# Designing a minibinder against ribonuclease VapC

The target is ribonuclease VapC from a Candidatus Woesearchaeota archaeon.

Target sequence: MIGLDTTAVIDLFRGDPGMKKFLEKNKEPLATSMLNYLEIHFGIDPEVDQEEADYYEQFFHDTYFLDLTGQACRRASALHWSLRKKGKPIGKFDCVIAACLLENGVKKILTRNKKHFQHIDGIQVISY

Starting binder sequence: QKKKSVYSQAVDLATEFYELTKKEYRENPEVTAEDLVKELKDYIKENAEDYSKELEDIAALPFLVKLQQ

In silico complex, binder last:
Amino acid sequence: MIGLDTTAVIDLFRGDPGMKKFLEKNKEPLATSMLNYLEIHFGIDPEVDQEEADYYEQFFHDTYFLDLTGQACRRASALHWSLRKKGKPIGKFDCVIAACLLENGVKKILTRNKKHFQHIDGIQVISY
Amino acid sequence: QKKKSVYSQAVDLATEFYELTKKEYRENPEVTAEDLVKELKDYIKENAEDYSKELEDIAALPFLVKLQQ
Repeated sequence: MIGLDTTAVIDLFRGDPGMKKFLEKNKEPLATSMLNYLEIHFGIDPEVDQEEADYYEQFFHDTYFLDLTGQACRRASALHWSLRKKGKPIGKFDCVIAACLLENGVKKILTRNKKHFQHIDGIQVISY
Repeated sequence: QKKKSVYSQAVDLATEFYELTKKEYRENPEVTAEDLVKELKDYIKENAEDYSKELEDIAALPFLVKLQQ
């Protein structure tokens, strides 16, 4: 199972040729998270973008959609502090995405931002 | 309500074609996702209410996501 960060979700929606080539060869189920959902909806004006919003709803429905739990939040906080202590901080939303994947046993992340996740123990970073 | 957007048509056509092909894809290892995407383009040309080249390109991704299920 391969989890997506929000950059991969956006590239998928926009028809990125590299993402298309990846999906044509991929045999593993895709996982998305509530954090992907939140970030996508920050980029959509609900008054004018309803059809785009409906498209994303279908996309999230067609993946293993991972909810945000208190346990995932605690893991995200622990990851944030661990990376800071190593001098390798990442964005807090990236910590939440990674923690949500790890709490659900998802060990692979598909991302355009390899450097954001490369220092997270237990995650394999996949590029497209 | 009225006229479907390219996105709404893309989702509908991708869903229709997925339902037609999912059994063949799951049961036949020689059938590739790449081959089905090529067939999807022909399906869209034959079945779209408002055909465009953009519709072909947009529909491939929702179709491929459904195949990953």

All structures and binding effects here come from computer prediction, not from experiment.

## The binder around target Tyr55

What does Ile58→Lys do in the binder's third helix, where isoleucine only grazes target Tyr55? The replacement is predicted to improve binding. The backbone of Lys58 hydrogen-bonds to that tyrosine, and binder Tyr7 gains contact with target Glu51 and Glu52, suggesting that the binder settles more favorably. Lys58 joins the parent sequence, the best design so far, from which each new variant is made.

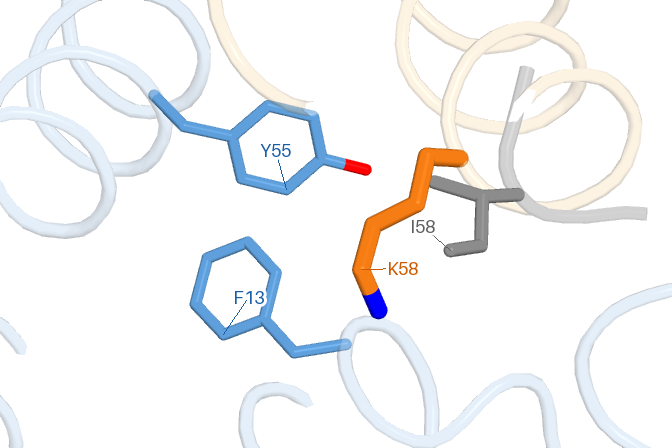
Ile58→Lys beside target Phe13 and Tyr55, with the old side chain in gray, the new one in orange and target residues in blue. Here and below, any dashes link polar atoms that lie close in one sampled model; the text goes by what most predictions agree on, which may be fewer bonds.

How does Ala10→Leu fare in the first helix, where alanine also just brushes target Tyr55? Predicted binding is impaired. Leucine rests against the tyrosine, but the backbone hydrogen bond from binder Lys58 disappears, so the added bulk may disturb a more useful interaction.

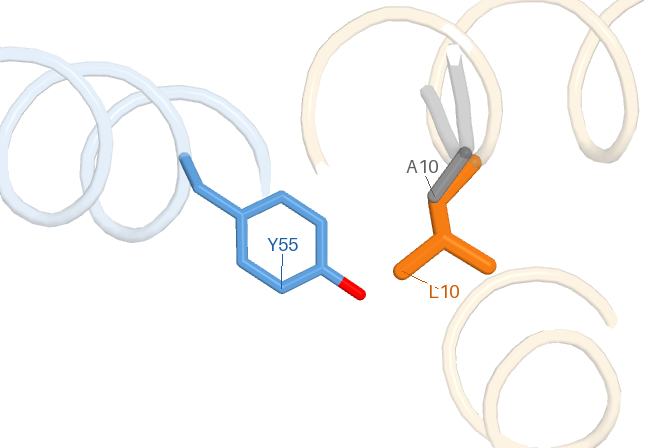
Ala10→Leu next to target Tyr55.

What about pairing Val11→Met with Lys58→Ile? Val11 lies against target Tyr55 and Gln58, while Lys58 supplies the backbone bond to Tyr55. Together, the replacements are predicted to impair binding. Methionine keeps valine's partners, but isoleucine loses the hydrogen bond. Undoing the earlier gain could explain the result, leaving methionine's own effect unknown.

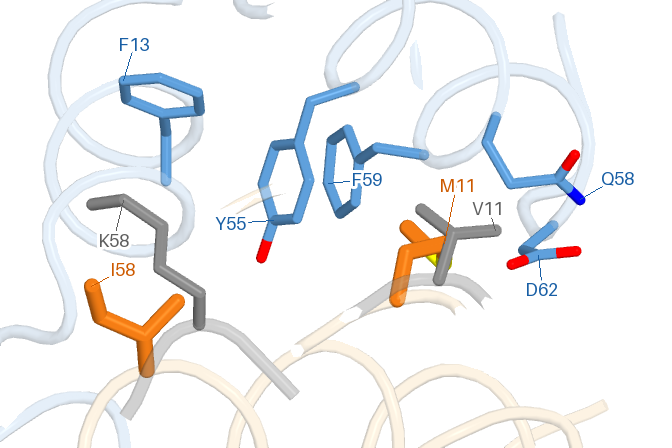
Val11→Met and Lys58→Ile among target Phe13, Tyr55, Gln58, Phe59 and Asp62.

## Target Lys20 to Glu24, and the Tyr55 region

What happens with Leu64→Glu, at a third-helix position that nestles against target Leu23 and Glu24? This variant is predicted to impair binding severely. It cannot be placed on the target with confidence, so its contacts are unknown. A plausible cause is that a negative charge now faces both a nonpolar leucine and another glutamate.

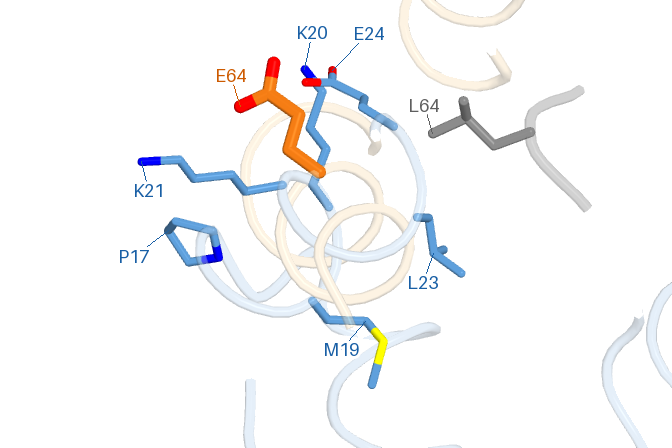
Leu64→Glu laid onto the parent's pose, near target Lys20, Leu23 and Glu24.

How do Lys41→Glu and Lys58→Ile behave together? Lys41, in the binder's second helix, sits near the like-charged target Lys20, and Lys58 bonds through its backbone to target Tyr55. The prediction is a large impairment of binding. Glu41 forms a salt bridge with Lys20, but the Tyr55 bond goes, as does the hydrogen bond from binder Ser5 to target Glu51. These losses may outweigh the new charge pair, though neither replacement can be blamed alone.

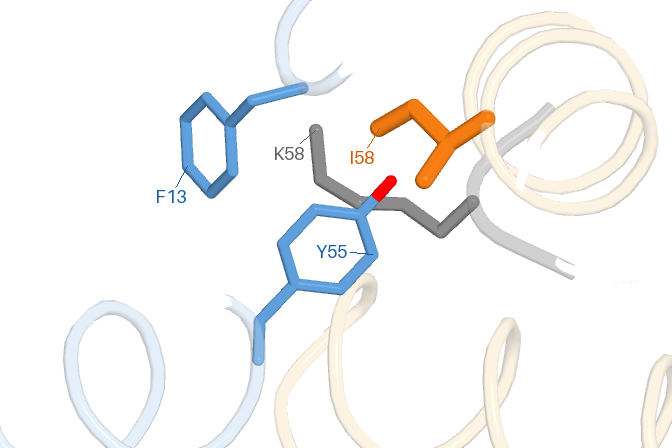
The Lys58→Ile replacement of this pair, with target Phe13 and Tyr55.

What if Lys58→Glu reverses the charge of the residue bonded to target Tyr55? Binding is predicted to be strongly impaired. Glutamate hardly reaches the tyrosine, and the backbone bond is absent, as it is with isoleucine. The side chain therefore seems to influence how the backbone sits, with lysine the best fit of those tried.

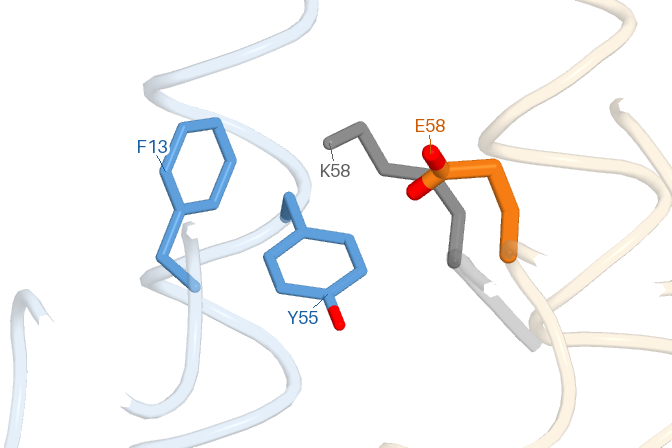
Lys58→Glu beside target Phe13 and Tyr55.

How does the uncharged Leu64→Thr affect the spot where leucine meets target Leu23 and Glu24? It is predicted to impair binding greatly, and no reliable bound arrangement emerges. Since both threonine and glutamate fare badly, charge repulsion is unlikely to be the whole story. The position probably needs leucine's reach and nonpolar surface.

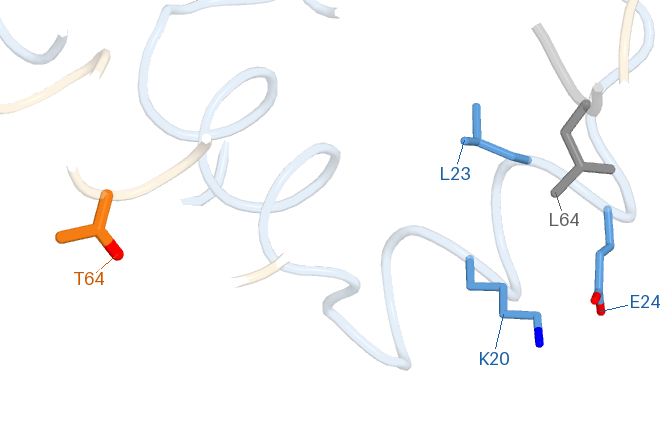
Leu64→Thr superimposed on the parent's pose, with target Lys20, Leu23 and Glu24.

What comes of Ala10→Val, a modest enlargement of the alanine that skims target Tyr55? The variant is predicted to impair binding. Valine finds no consistent partner on the target, and binder Lys58 loses its backbone bond. Leucine at position 10 costs the same bond, which suggests that a small residue here preserves the local geometry.

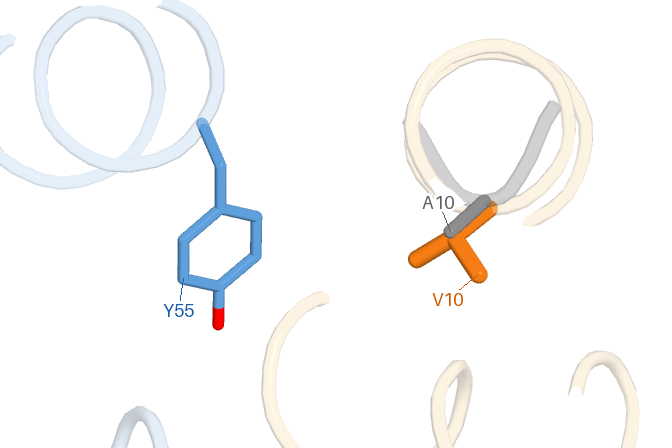
Ala10→Val next to target Tyr55.

## Target Glu24 and the loop beyond it

What does Ala33→Tyr bring to the second helix, where alanine touches target Glu24? It impairs predicted binding. Tyrosine retains that contact and extends to target Lys27, so the contacts do not explain the decline.

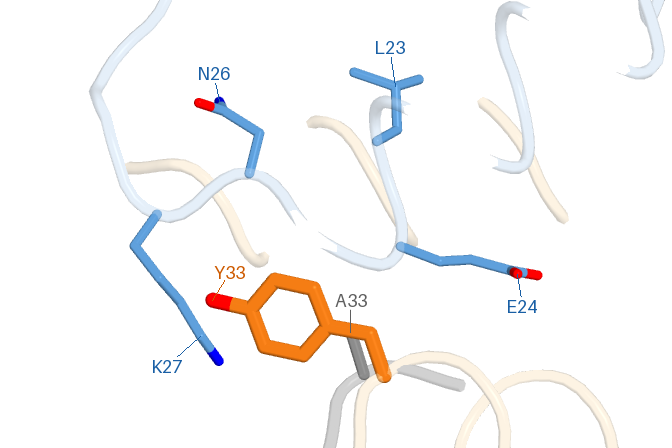
Ala33→Tyr facing target Leu23, Glu24, Asn26 and Lys27.

How does Gln68→Arg play out at the end of the third helix? Glutamine hydrogen-bonds to the backbone of target Leu23 and to target Asn26, which it also leans on. A large impairment of binding is predicted. Arginine bonds to the target backbone at Leu23, Asn26 and Glu28, and lies against Leu23 and Leu30. The contacts offer no clear reason, though pulling a bulky charged group away from water may cost more than these bonds repay.

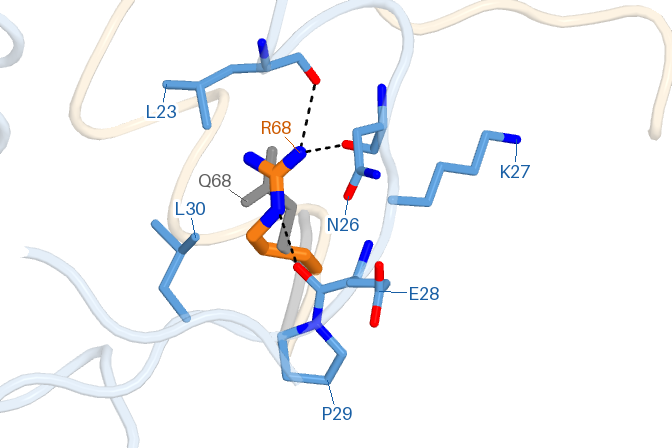
Gln68→Arg beside target Leu23 and the stretch from Asn26 to Leu30.

What is the effect of Glu34→Met, given that this second-helix glutamate presses against the similarly charged target Glu24? The replacement is predicted to impair binding. Methionine keeps the contact and removes the apparent repulsion, leaving the result unexplained. Like charges close together in a model are not always worth removing.

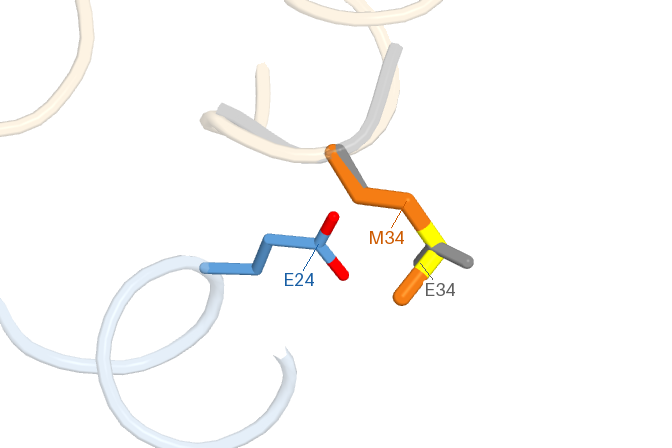
Glu34→Met opposite target Glu24.

And what of Ala33→Arg, which puts a positive charge where alanine meets target Glu24? Modelled binding is sharply impaired. Arginine touches target Glu24 and Lys27 and bonds to the backbone of Leu23 and Asn26, while binder Gln68 loses its bonds to those same residues. Arginine may be competing with Gln68. Tyrosine also fares poorly without displacing it, so size itself may matter at position 33.

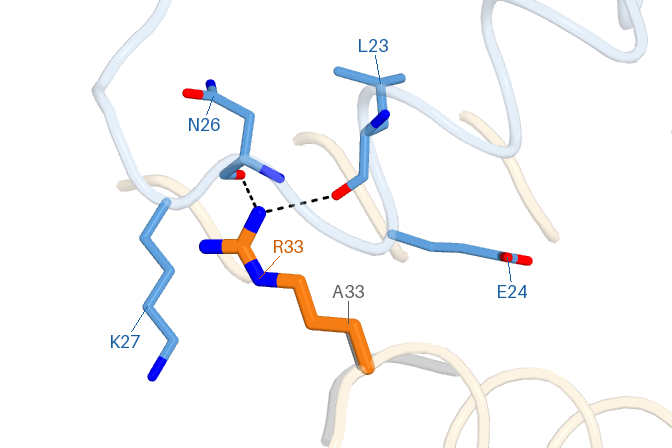
Ala33→Arg with target Leu23, Glu24, Asn26 and Lys27.

## Along the binder's third helix

What follows from Pro62→Phe, where proline sits against target Tyr55? Binding is predicted to be impaired. The ring spreads across target Tyr55, Gln58 and Phe59, but binder Val11 loses touch with target Gln58, and binder Val65 with target Asp62. A rigid aromatic group may gain its contacts by crowding out those of its neighbors.

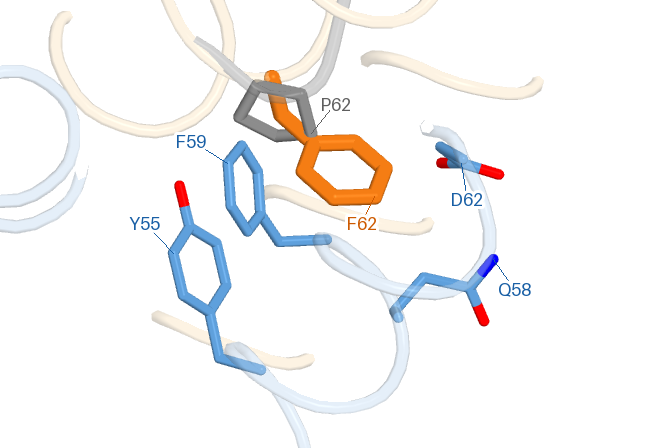
Pro62→Phe near target Tyr55, Gln58, Phe59 and Asp62.

How does Gln68→Leu compare with the glutamine that bonds to target Asn26 and the Leu23 backbone? It is predicted to impair binding. Leucine contacts target Lys27 and Leu30, but its side chain cannot form hydrogen bonds. Taken with the arginine variant, this points to a preference for a neutral, polar residue of glutamine's size.

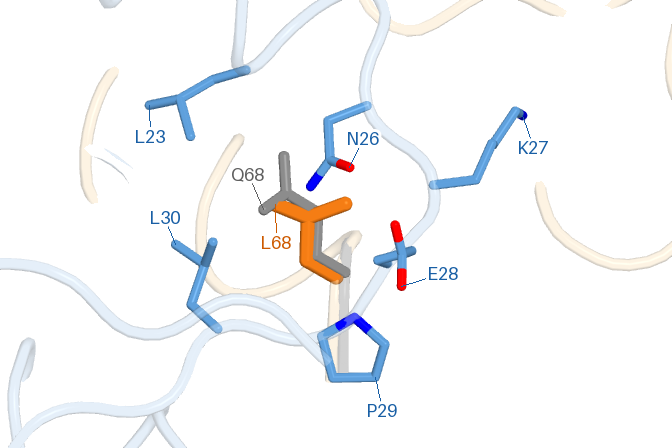
Gln68→Leu beside target Leu23, Asn26, Lys27 and Leu30.

What happens when Leu61→Ala trims a side chain that rests on target Leu12? This is predicted to improve binding, and Ala61 enters the parent sequence alongside Lys58. Alanine touches target Leu12 and Phe13, while binder Pro62 reaches Phe13 and binder Leu64 reaches target Lys20. The smaller residue probably lets the helix lie closer to the target.

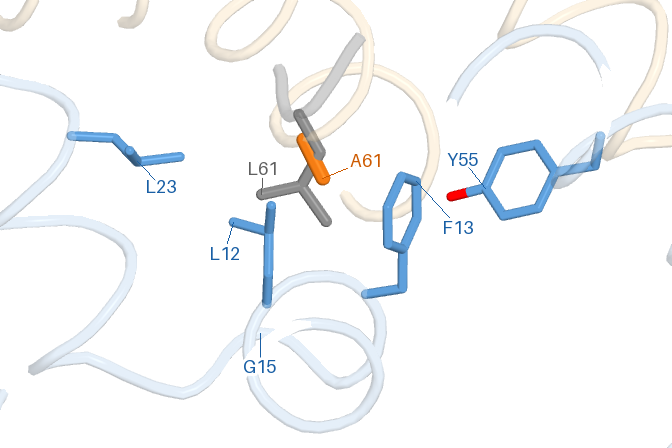
Leu61→Ala among target Leu12, Phe13, Gly15, Leu23 and Tyr55.

What does Ala61→Asn do to that contact with target Leu12 and Phe13? Predicted binding is severely impaired, with no trustworthy placement of the binder. Asparagine is larger than alanine and polar, and its amide would probably lack hydrogen-bond partners against these nonpolar side chains. Leucine is tolerated better, so polarity seems a bigger problem than size.

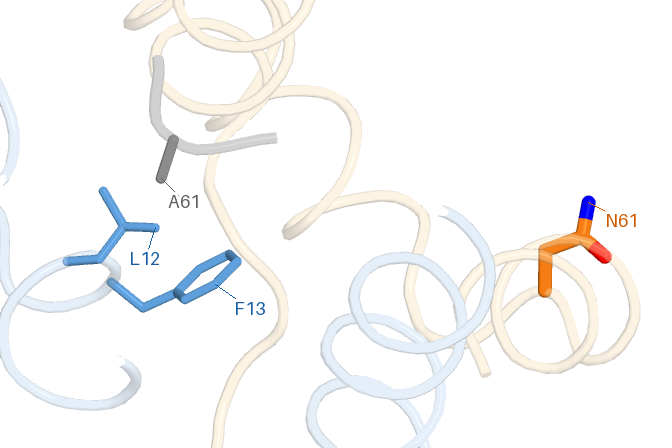
Ala61→Asn laid onto the parent's pose, with target Leu12 and Phe13.

How do Val11→Lys and Pro62→Met work as a pair? Valine contacts target Tyr55 and Gln58, and proline contacts target Phe13 and Tyr55. The variant is predicted to improve binding, and both replacements are kept. Each new side chain lies along Tyr55 and Gln58. Nearby, the backbone of binder Ser5 bonds to target Glu51, binder Ser8 touches that glutamate, and binder Tyr7 bonds to target Glu52. Flexible chains may fit where the phenylalanine ring does not, and lysine may suit this acidic helix, but their contributions cannot be separated.

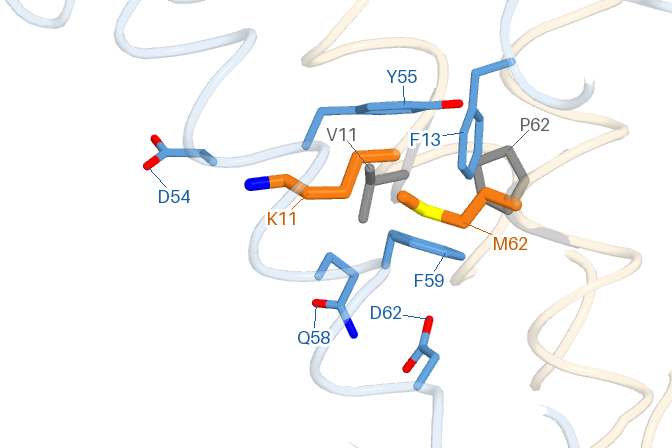
Val11→Lys and Pro62→Met near target Phe13, Asp54, Tyr55, Gln58, Phe59 and Asp62.

## The whole interface

The best design carries Val11→Lys, Ile58→Lys, Leu61→Ala and Pro62→Met. Together they are predicted to improve binding greatly over the start, and the interface is modelled with confidence.

Final binder sequence: QKKKSVYSQAKDLATEFYELTKKEYRENPEVTAEDLVKELKDYIKENAEDYSKELEDKAAAMFLVKLQQ

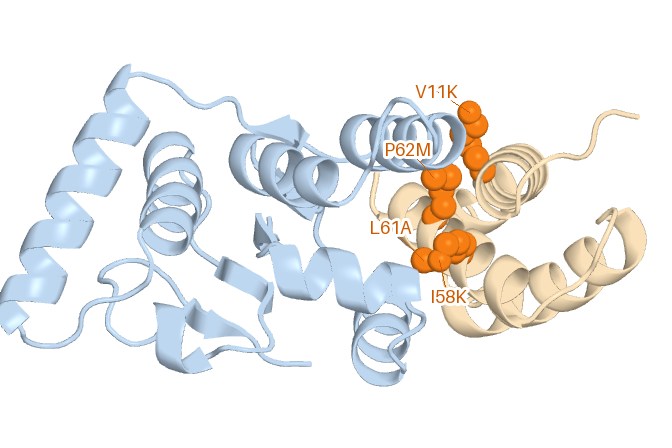
The final complex, with the target in pale blue, the binder in pale orange and side chains that differ from the start as orange spheres.

The predictions favor a third helix with a closely fitted nonpolar face: a small alanine at binder position 61 against target Leu12 and Phe13, and leucine at 64 against target Lys20, Leu23 and Glu24. Hydrogen bonds flank this face. Binder Lys58 engages target Tyr55 and the Phe13 backbone, while binder Gln68 engages target Asn26 and the Leu23 backbone. Over target Tyr55 and Gln58, the favored combination is flexible lysine and methionine at binder positions 11 and 62.

In the binder, the predictions argue against polar residues at 61 or 64, isoleucine or glutamate at 58, arginine or leucine at 68, phenylalanine at 62 and methionine at 34. Positions 10 and 33 appear best left small. Extra contacts alone are a poor guide on this target, because a side chain that gains them often does so as its neighbors lose theirs.